Side-chain changes in a nanobody designed against peroxynitrite isomerase

The target was peroxynitrite isomerase from a Pseudonocardiales bacterium.

Target sequence: MDAVTLGQGIELHAQCQPLAPLLGVWRGEGLAQYPSLLGQFRYGQQITFAHDGRPFLVYEARAWLLNSSGEVLRPAAREVGWWRVDEEETIEVVLAHMFGICEIYYGGRTGETTWELEADAIARTDTARETTAAARLYGILENGDLVYAEERALRGLPLQPHLSAQLARIAG

Starting nanobody, numbered sequentially along the chain: EVQLVESGGGQVETGGSLRLSCQASGSLSDFIIMAWFRQRPGKEREFVATIWIPLDATTYGSSVKGRFTISRDNAKSTVYLQMNSLKPEDTAVYYCYARRLFLRSWGQGTQVTVSS

Co-folded model of the target and the binder:
């Protein structure tokens, strides 16, 4: 089922109105940086935000690695979850990642089209590398593109990956 | 710990302009975003503008869009807010904000007063 199609004709729950600009399917590119020790590399990404009229959005992000010419090399990270909103406009995000981590974020809207999230709880499988901290920032530019930045702290690594992306709306 | 120091506030008549500066104690390339917020008399702090450092992209609050411009000078580790066509409603304390992993840094604020 298409998550955007599931929301078609259904009124967005009033509590989710602070998230309304995020609805749709977004596609574009990002950069992964490892400060001071490694270079950076490009990835393509598609993000979907959808709803069924209840007080949460369904969220998926899929990524693929790109070479320097922009050609797709292989599939990369995938995450799925829900963006929930309470009656006081606090945003709660529950995510599951293909690399063995589940996260709970809390945050809120910081501007009309800007949102901040910080991970409150992070759990992992025995074989997953421990993420000890994570934060995300989302925004919509004047040209309508979705941008985000993500920072993670990984135990045992000297590098803290910084991700950023700019995605155009392709549906919804 | 990152320190942020705002300057450039002051008094100006309606329709005038001011440029605020925010100097960071470290390189701007260390941040994901830098932003301006303001607190108007009797109101909660509200978003004004953000610059997304890795993307060199900007976002603005609807009340300032088209009038204010956020920019940066990497060599000076400084972010600016150019405020044009100022209105009495823009009277506020303006705060610089910087974000990287778990670090949220706020400046001390600079007063902007727009007279009729």
């Amino acid at each position: 089922m298409d998550a955007v199609t599931l929301g078609q004709g259904i009124e967005l729950h009033a509590q989710c109105q602070p998230l309304a600009p995020l609805l749709g399917v977004w596609r574009g590119e990002g950069l992964a940086q490892y400060p001071s020790l490694l270079g950076q590399f490009r990835y393509g990404q598609q993000i979907t935000f959808a709803h069924d009229g209840r007080p949460f959005l369904v969220y998926e992000a899929r990524a693929w690695l790109l070479n320097s010419s922009g050609e797709v090399l292989r599939p990369a990270a995938r995450e799925v979850g829900w963006w929930r909103v309470d009656e006081e406009e606090t945003i709660e995000v529950v995510l599951a990642h293909m690399f063995g981590i589940c996260e709970i974020y809390y945050g809120g809207r910081t501007g009309e089209t800007t949102w901040e999230l910080e991970a409150d709880a992070i759990a992992r499988t025995d074989t997953a590398r421990e993420t000890t901290a994570a934060a995300r920032l989302y925004g919509i530019l004047e040209n309508g593109d979705l941008v985000y930045a993500e920072e993670r702290a990984l135990r045992g690594l000297p590098l803290q990956p910084h991700l950023s992306a700019q995605l155009a709306r392709i549906a919804g | 710990e990152v320190q942020l120091v705002e300057s450039g506030g002051g008094q100006v008549e309606t329709g005038g302009s001011l440029r605020l500066s925010c100097q960071a104690s470290g390189s701007l390339s260390d941040f994901i975003i830098m932003a301006w917020f303001r607190q108007r008399p009797g109101k909660e702090r509200e978003f004004v503008a953000t610059i997304w450092i890795p993307l060199d992209a900007t976002t603005y609050g609807s009340s300032v869009k088209g009038r204010f411009t956020i920019s940066r000078d990497n060599a000076k580790s400084t972010v600016y807010l150019q405020m044009n066509s100022l209105k009495p409603e823009d009277t506020a304390v303006y705060y610089c904000y910087a974000r990287r992993l778990f670090l949220r840094s706020w400046g001390q604020g600079t007063q902007v007063t727009v007279s009729s």

All structures and binding effects described here were predicted from computer models of the interface, not measured.

Trial 1 made the changes I33Y/F102I in the starting nanobody, the initial parent sequence. The binder's Ile33, in CDR1, had packed against the target's Leu137, and its Phe102, in CDR3, against Glu118, Ala133 and Ala134. The variant was predicted to bind more weakly and was set aside. It could not be placed on the target with confidence, so its contacts were unknown. Tyrosine may have been too bulky beside Leu137, or isoleucine a poor match for the surface under the phenyl ring.

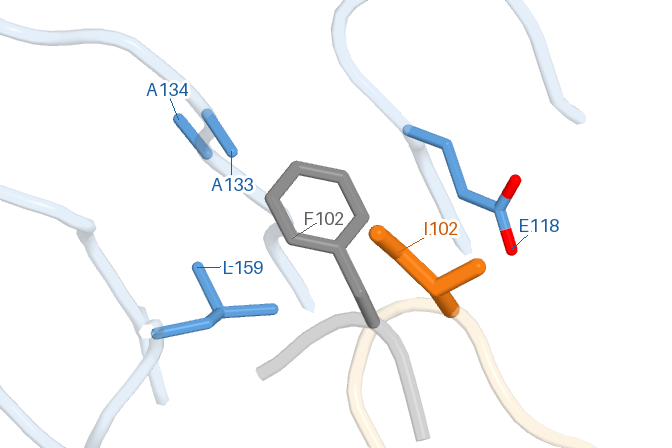
F102I is shown with the target's Glu118, Ala133 and Ala134, with the old side chain in gray, the new one in orange and target residues in blue. The close-ups each come from a single predicted structure, whose polar contacts are dashed; the text counts only contacts that most of the models share.

Trial 2 tested R99S alone. Arg99, in the binder's CDR3, had formed a salt bridge with the target's Glu116 and rested against Leu137. With serine there, the nanobody was predicted to bind more weakly, and the parent sequence stood. No reliable pose emerged. Arginine offers a positive tip for a carboxylate and a long aliphatic stem for a hydrophobic neighbor, and a short, neutral serine probably supplied neither.

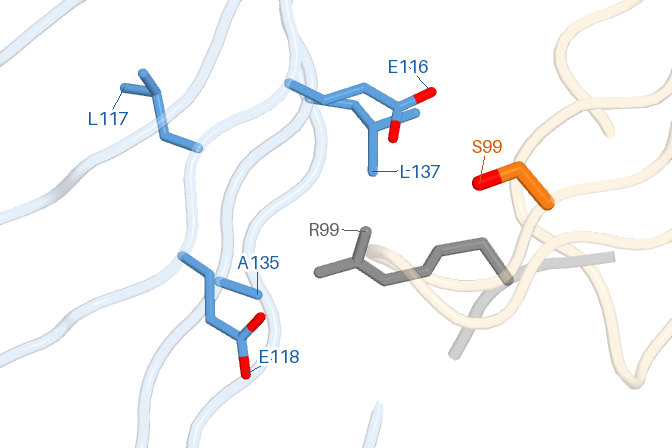
R99S is shown near the target's Glu116, Glu118 and Leu137.

Trial 3 combined I32L/L55N. The binder's Ile32, in CDR1, had lain against the target's Leu137, Ala149 and Glu151, while Leu55, in CDR2, had covered Val147, Ser164 and Ala165. This pair was predicted to bind more weakly and was dropped. The modelled placement was uncertain. Asparagine would have brought a polar amide to a largely nonpolar patch, a plausible cost, although the altered branching at position 32 could also have mattered.

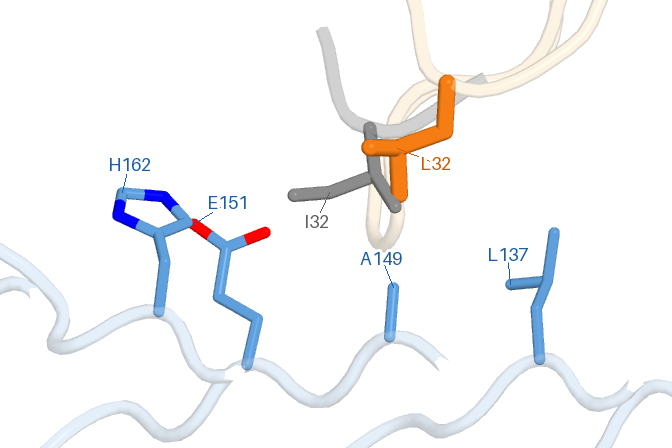
I32L is shown with the target's Leu137, Ala149, Glu151 and His162.

In trial 4, I33T replaced the binder isoleucine that touched the target's Leu137. The resulting nanobody was predicted to bind more weakly, so Ile33 stayed. There was no dependable structure to inspect. Threonine keeps isoleucine's branch at the beta carbon but is shorter and carries a hydroxyl, which suggested that the contact needed the full hydrophobic side chain.

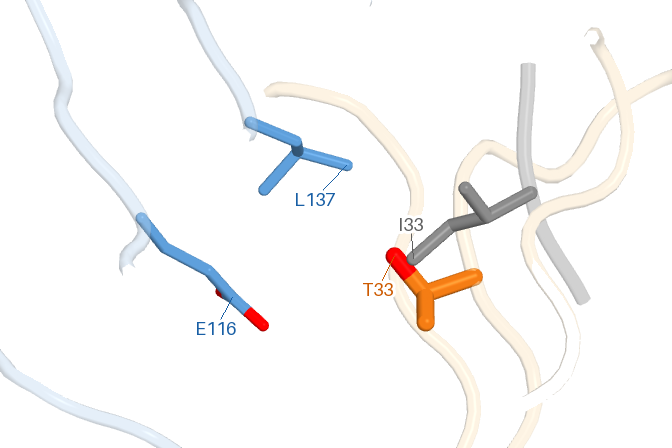
I33T is shown beside the target's Glu116 and Leu137.

Trial 5 introduced P54A in CDR2, where the binder's proline had packed against the target's Ser164. The variant was predicted to bind more tightly and became the parent sequence. Ala54 only grazed Ser164, so direct contact did not explain the gain. Proline restricts the backbone, and removing its ring may have let the loop settle more comfortably.

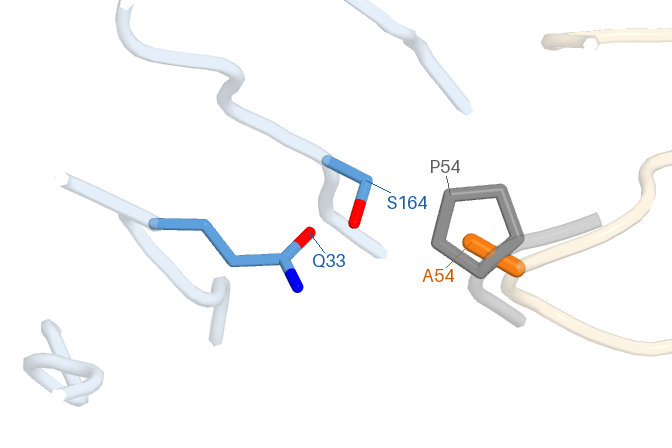
P54A is shown with the target's Gln33 and Ser164.

Trial 6 added I33F/R100Y to the parent sequence, which now carried Ala54. The binder's Ile33 had leaned on the target's Leu137, and Arg100, in CDR3, had just brushed Glu151. The variant was predicted to bind much more weakly and was discarded. Its position on the target was unresolved. As in trial 1, an aromatic ring at position 33 may have crowded the contact, but the tyrosine could have shared the blame.

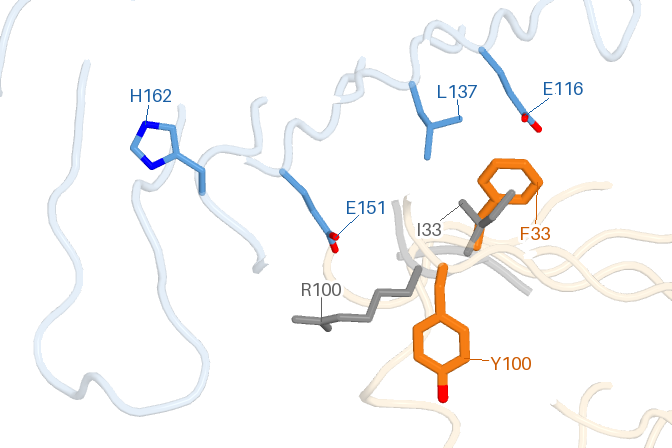
I33F/R100Y is shown with the target's Glu116, Leu137, Glu151 and His162.

Trial 7 made Y97F/R99D, both in CDR3. The binder's Tyr97 had only skimmed the target's Glu116, whereas Arg99 in this parent sequence had formed salt bridges with Glu116 and Glu118 and packed on Leu137. Together the changes gave a nanobody predicted to bind far more weakly, and neither was kept. No trustworthy pose was obtained. Aspartate would have put a negative charge beside the glutamates, a likely source of repulsion. The effect of losing the tyrosine hydroxyl could not be separated out.

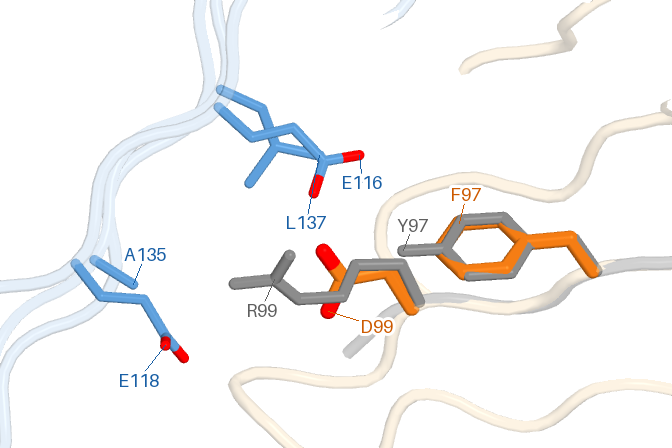
Y97F/R99D is shown laid onto the parent sequence's pose, near the target's Glu116, Glu118 and Leu137.

Trial 8 paired L55I/R104S. The binder's Leu55 had been in contact with the target's Val147, and Arg104, in CDR3, had made salt bridges with Glu116 and Glu118. This variant was predicted to bind much more weakly, leaving the parent sequence in place. It could not be positioned reliably. Serine removed a positive charge facing the acidic patch, while isoleucine moved a branch closer to the backbone, and either could have hurt.

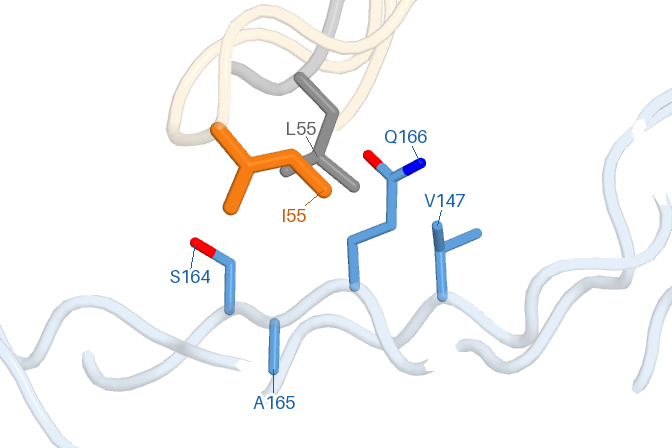
L55I is shown with the target's Val147, Ser164, Ala165 and Gln166.

Trial 9 changed only the binder's Arg104, a salt-bridge partner of the target's Glu116 and Glu118, with R104N. The nanobody was predicted to bind more weakly, and the arginine was retained. The new contacts were uncertain. Asparagine can donate hydrogen bonds but lacks arginine's charge and reach, so those properties probably mattered more than polarity alone.

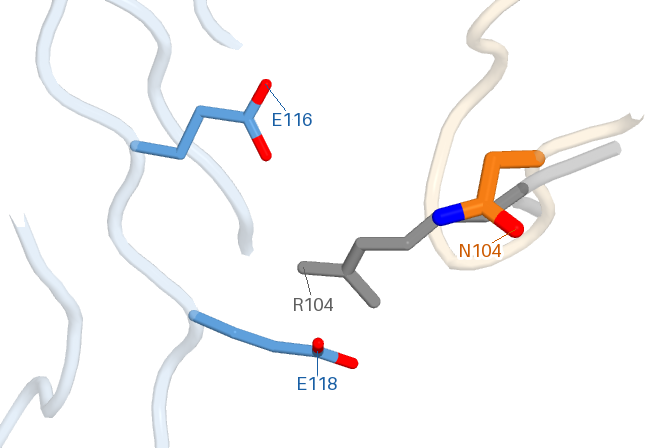
R104N is shown with the target's Glu116 and Glu118.

Trial 10 tested I33L/W52V. Both binder residues had touched the target's Leu137, and Trp52, in CDR2, had also spread across Tyr138, Gly139, Val147 and Tyr148. The variant was predicted to bind far more weakly and was not carried forward. Modelling gave no convincing arrangement of the complex. Glycine's lack of a side chain can leave room for a flat ring to lie against a strand, and valine could hardly have covered the same area as the indole. That seemed the likelier cause, though I33L was never tested alone.

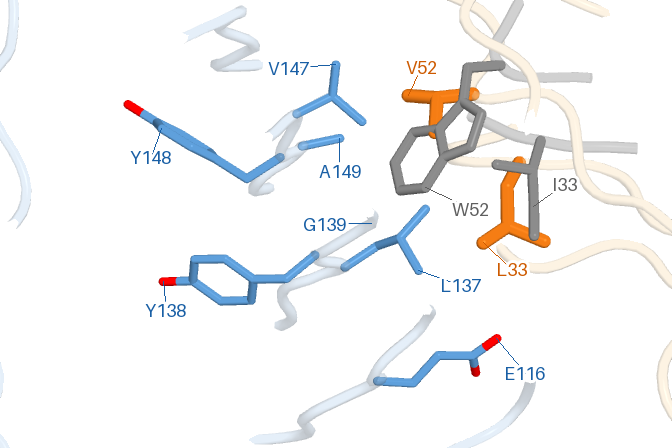
I33L/W52V is shown with the target's Leu137, Tyr138, Gly139, Val147 and Tyr148.

Trial 11 made T58I/R100N. The binder's Thr58, in CDR2, had lightly touched the target's Leu141 and Glu142, and Arg100 had made only marginal contact with Glu151. With both replaced, the nanobody was predicted to bind much more weakly, so the parent sequence was unchanged. The pose was unreliable, and such faint original contacts did not account for so large a loss. An effect on loop shape was possible.

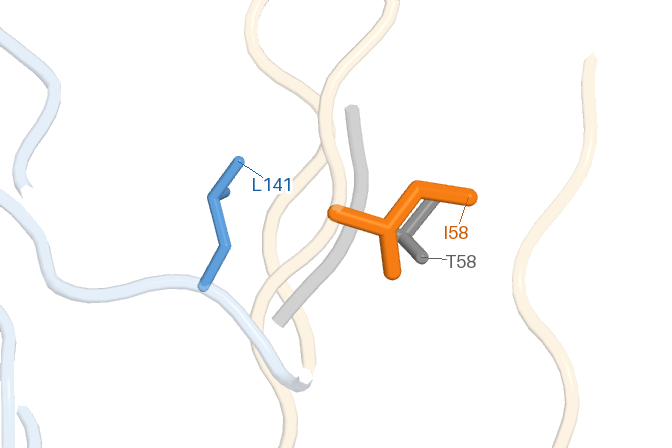
T58I is shown beside the target's Leu141.

Trial 12 combined T58I/R104V, replacing the binder threonine at the edge of the target's Leu141 and Glu142 and the arginine paired with Glu116 and Glu118. This combination was predicted to bind far more weakly and was rejected. Its binding mode remained unclear. Valine cannot form a salt bridge, which fitted the earlier results at position 104, but T58I had now appeared in two large predicted losses and may have contributed.

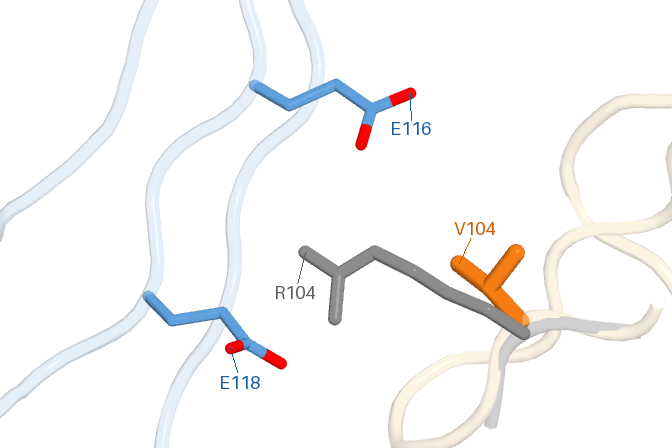
R104V is shown laid onto the parent sequence's pose, with the target's Glu116 and Glu118.

Trial 13 made the single change L55T, at the binder leucine resting on the target's Val147. The variant was predicted to bind much more weakly, and Leu55 remained. Although no pose could be trusted, the loss belonged to this position alone. Threonine is shorter, more polar and beta-branched. Along with the less clear-cut asparagine and isoleucine trials, this suggested that the site favored both leucine's hydrophobicity and its shape.

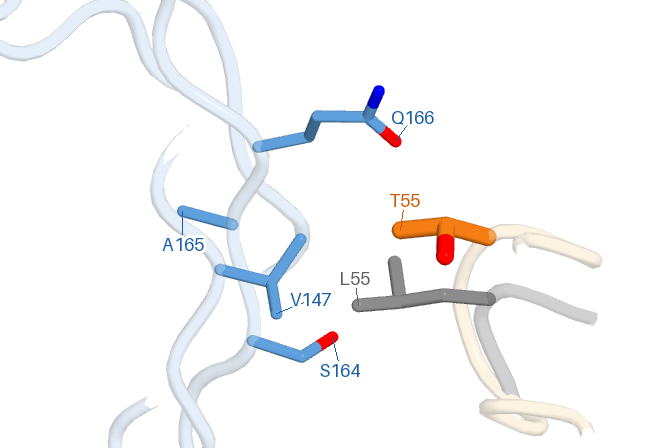
L55T is shown with the target's Val147, Ser164, Ala165 and Gln166.

Trial 14 introduced R100A/F102L in CDR3. The binder's Arg100 had grazed the target's Glu151, and Phe102 had packed against Ala133, Ala134 and Arg152. The nanobody was predicted to bind much more tightly, and both changes entered the parent sequence. Ala100 still only brushed Glu151, and Leu102 made just a glancing contact with Ala133. The neighboring binder residue Leu101, however, gained packing against Ala133, Arg152 and Ala153, while Arg104 lost its salt bridge to Glu116. The smaller side chains may have let the loop reseat itself, though neither change could be credited alone. Since tyrosine and asparagine at position 100 had accompanied losses, simply removing the arginine was not a sufficient explanation.

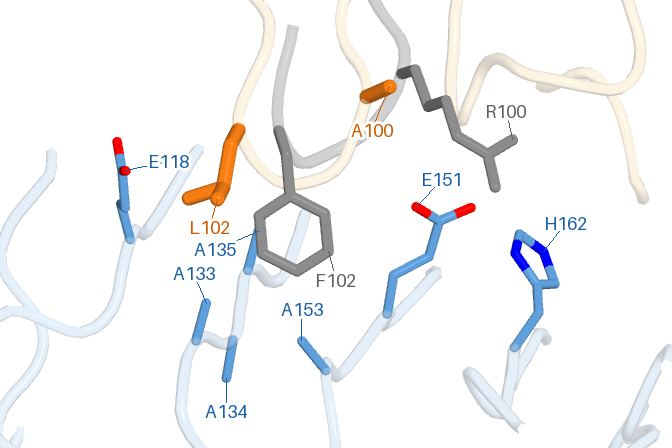
R100A/F102L is shown with the target's Ala133, Ala134, Glu151 and Ala153.

Trial 15 applied I32S/T58A to this new parent sequence. The binder's Ile32 had packed on the target's Leu137 and Glu151, and Thr58 had been at the fringe of Leu141. This variant was predicted to bind far more tightly and took over as the parent sequence. Ser32 hydrogen-bonded to Glu151 and His162 while still packing against Glu151, and Ala58 stayed in faint contact with Leu141. In CDR3, Leu102 gained packing on Ala134 and Glu151 and a backbone hydrogen bond to Glu151, as Leu101 withdrew from Ala133, Ala134 and Ala135. A small hydroxyl probably suited the polar Glu151 and His162 better than a hydrocarbon had, but T58A and the shifted loop could also have contributed.

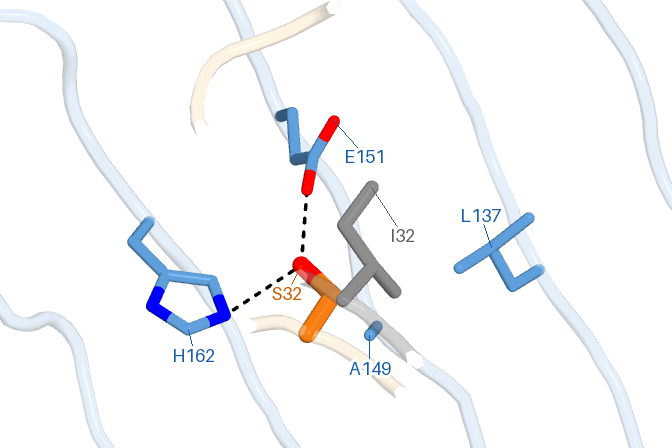
I32S is shown with the target's Leu137, Ala149, Glu151 and His162.

Trial 16 tested S32T/L102F. The binder's Ser32 had hydrogen-bonded to the target's Glu151 and His162. Leu102 had packed against Ala133, Ala134, Glu151, Arg152 and Ala153, with a backbone hydrogen bond to Glu151. The pair was predicted to bind more weakly and was not adopted. Thr32 kept the bond to Glu151 and touched Leu137 but lost His162, while Phe102 retained only its packing on Ala133 and Ala153. Elsewhere, the binder's Tyr97 lost its hydrogen bond and packing with Glu116. New contacts from the binder's Tyr60 to Glu142, and from Leu101 to Ala134 and Ala135, apparently did not compensate. The added bulk at either position may have disturbed the hydrogen bonds.

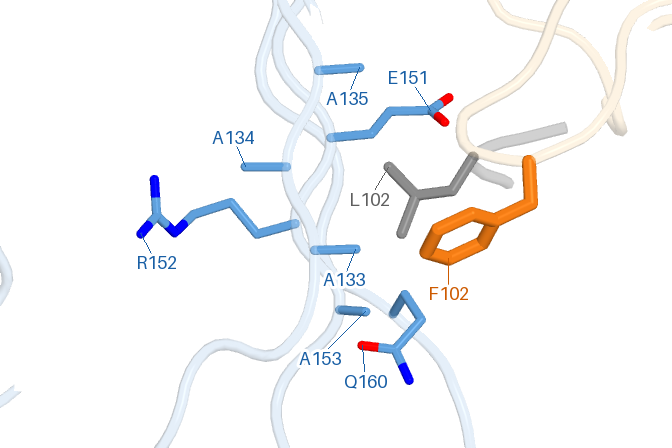
L102F is shown with the target's Ala133, Ala134, Glu151, Arg152 and Ala153.

The best design overall came from trial 15 and carried I32S/P54A/T58A/R100A/F102L. It had a confidently modelled interface and was predicted to bind much more tightly than the starting nanobody.

Final sequence: EVQLVESGGGQVETGGSLRLSCQASGSLSDFSIMAWFRQRPGKEREFVATIWIALDAATYGSSVKGRFTISRDNAKSTVYLQMNSLKPEDTAVYYCYARALLLRSWGQGTQVTVSS

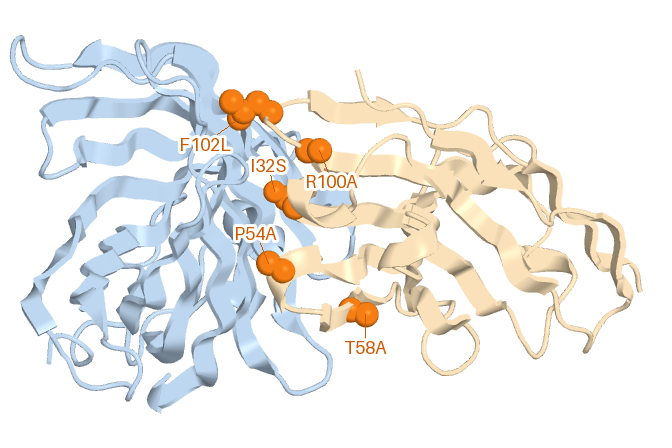
The whole final complex is shown with the target in pale blue, the binder in pale orange and the side chains that differ from the start as orange spheres.

Against this target, the predictions favored a hydrophobic core of binder residues on the exposed strands: Ile33 on the target's Leu137, the broad ring of Trp52 across Leu137 to Gly139 and Val147 to Ala149, and Leu55 on Val147, Ser164 and Ala165. Beside this core they favored long, positive side chains, with Arg99 pairing with the target's Glu116 and Glu118 and Arg104 with Glu118, while the binder's Tyr97 hydrogen-bonded to Glu116. The binder's Phe47, Ala57, Thr59, Ser62 and Lys65 made further contacts that no trial tested.

Around the target's Glu151, the predictions favored a small hydroxyl at binder position 32, able to reach His162 as well, and leucine at 102 along Ala133, Ala134 and Glu151 to Ala153. Alanine was favored at the lightly touching positions 54, 58 and 100, although of the retained changes only P54A was tested alone. The clearest things to avoid were short, neutral replacements for Arg99 or Arg104 and threonine at 33 or 55. Paired changes also argued, less directly, against a negative charge at 99, aromatic rings at 33, isoleucine at 58 and a small side chain in place of Trp52.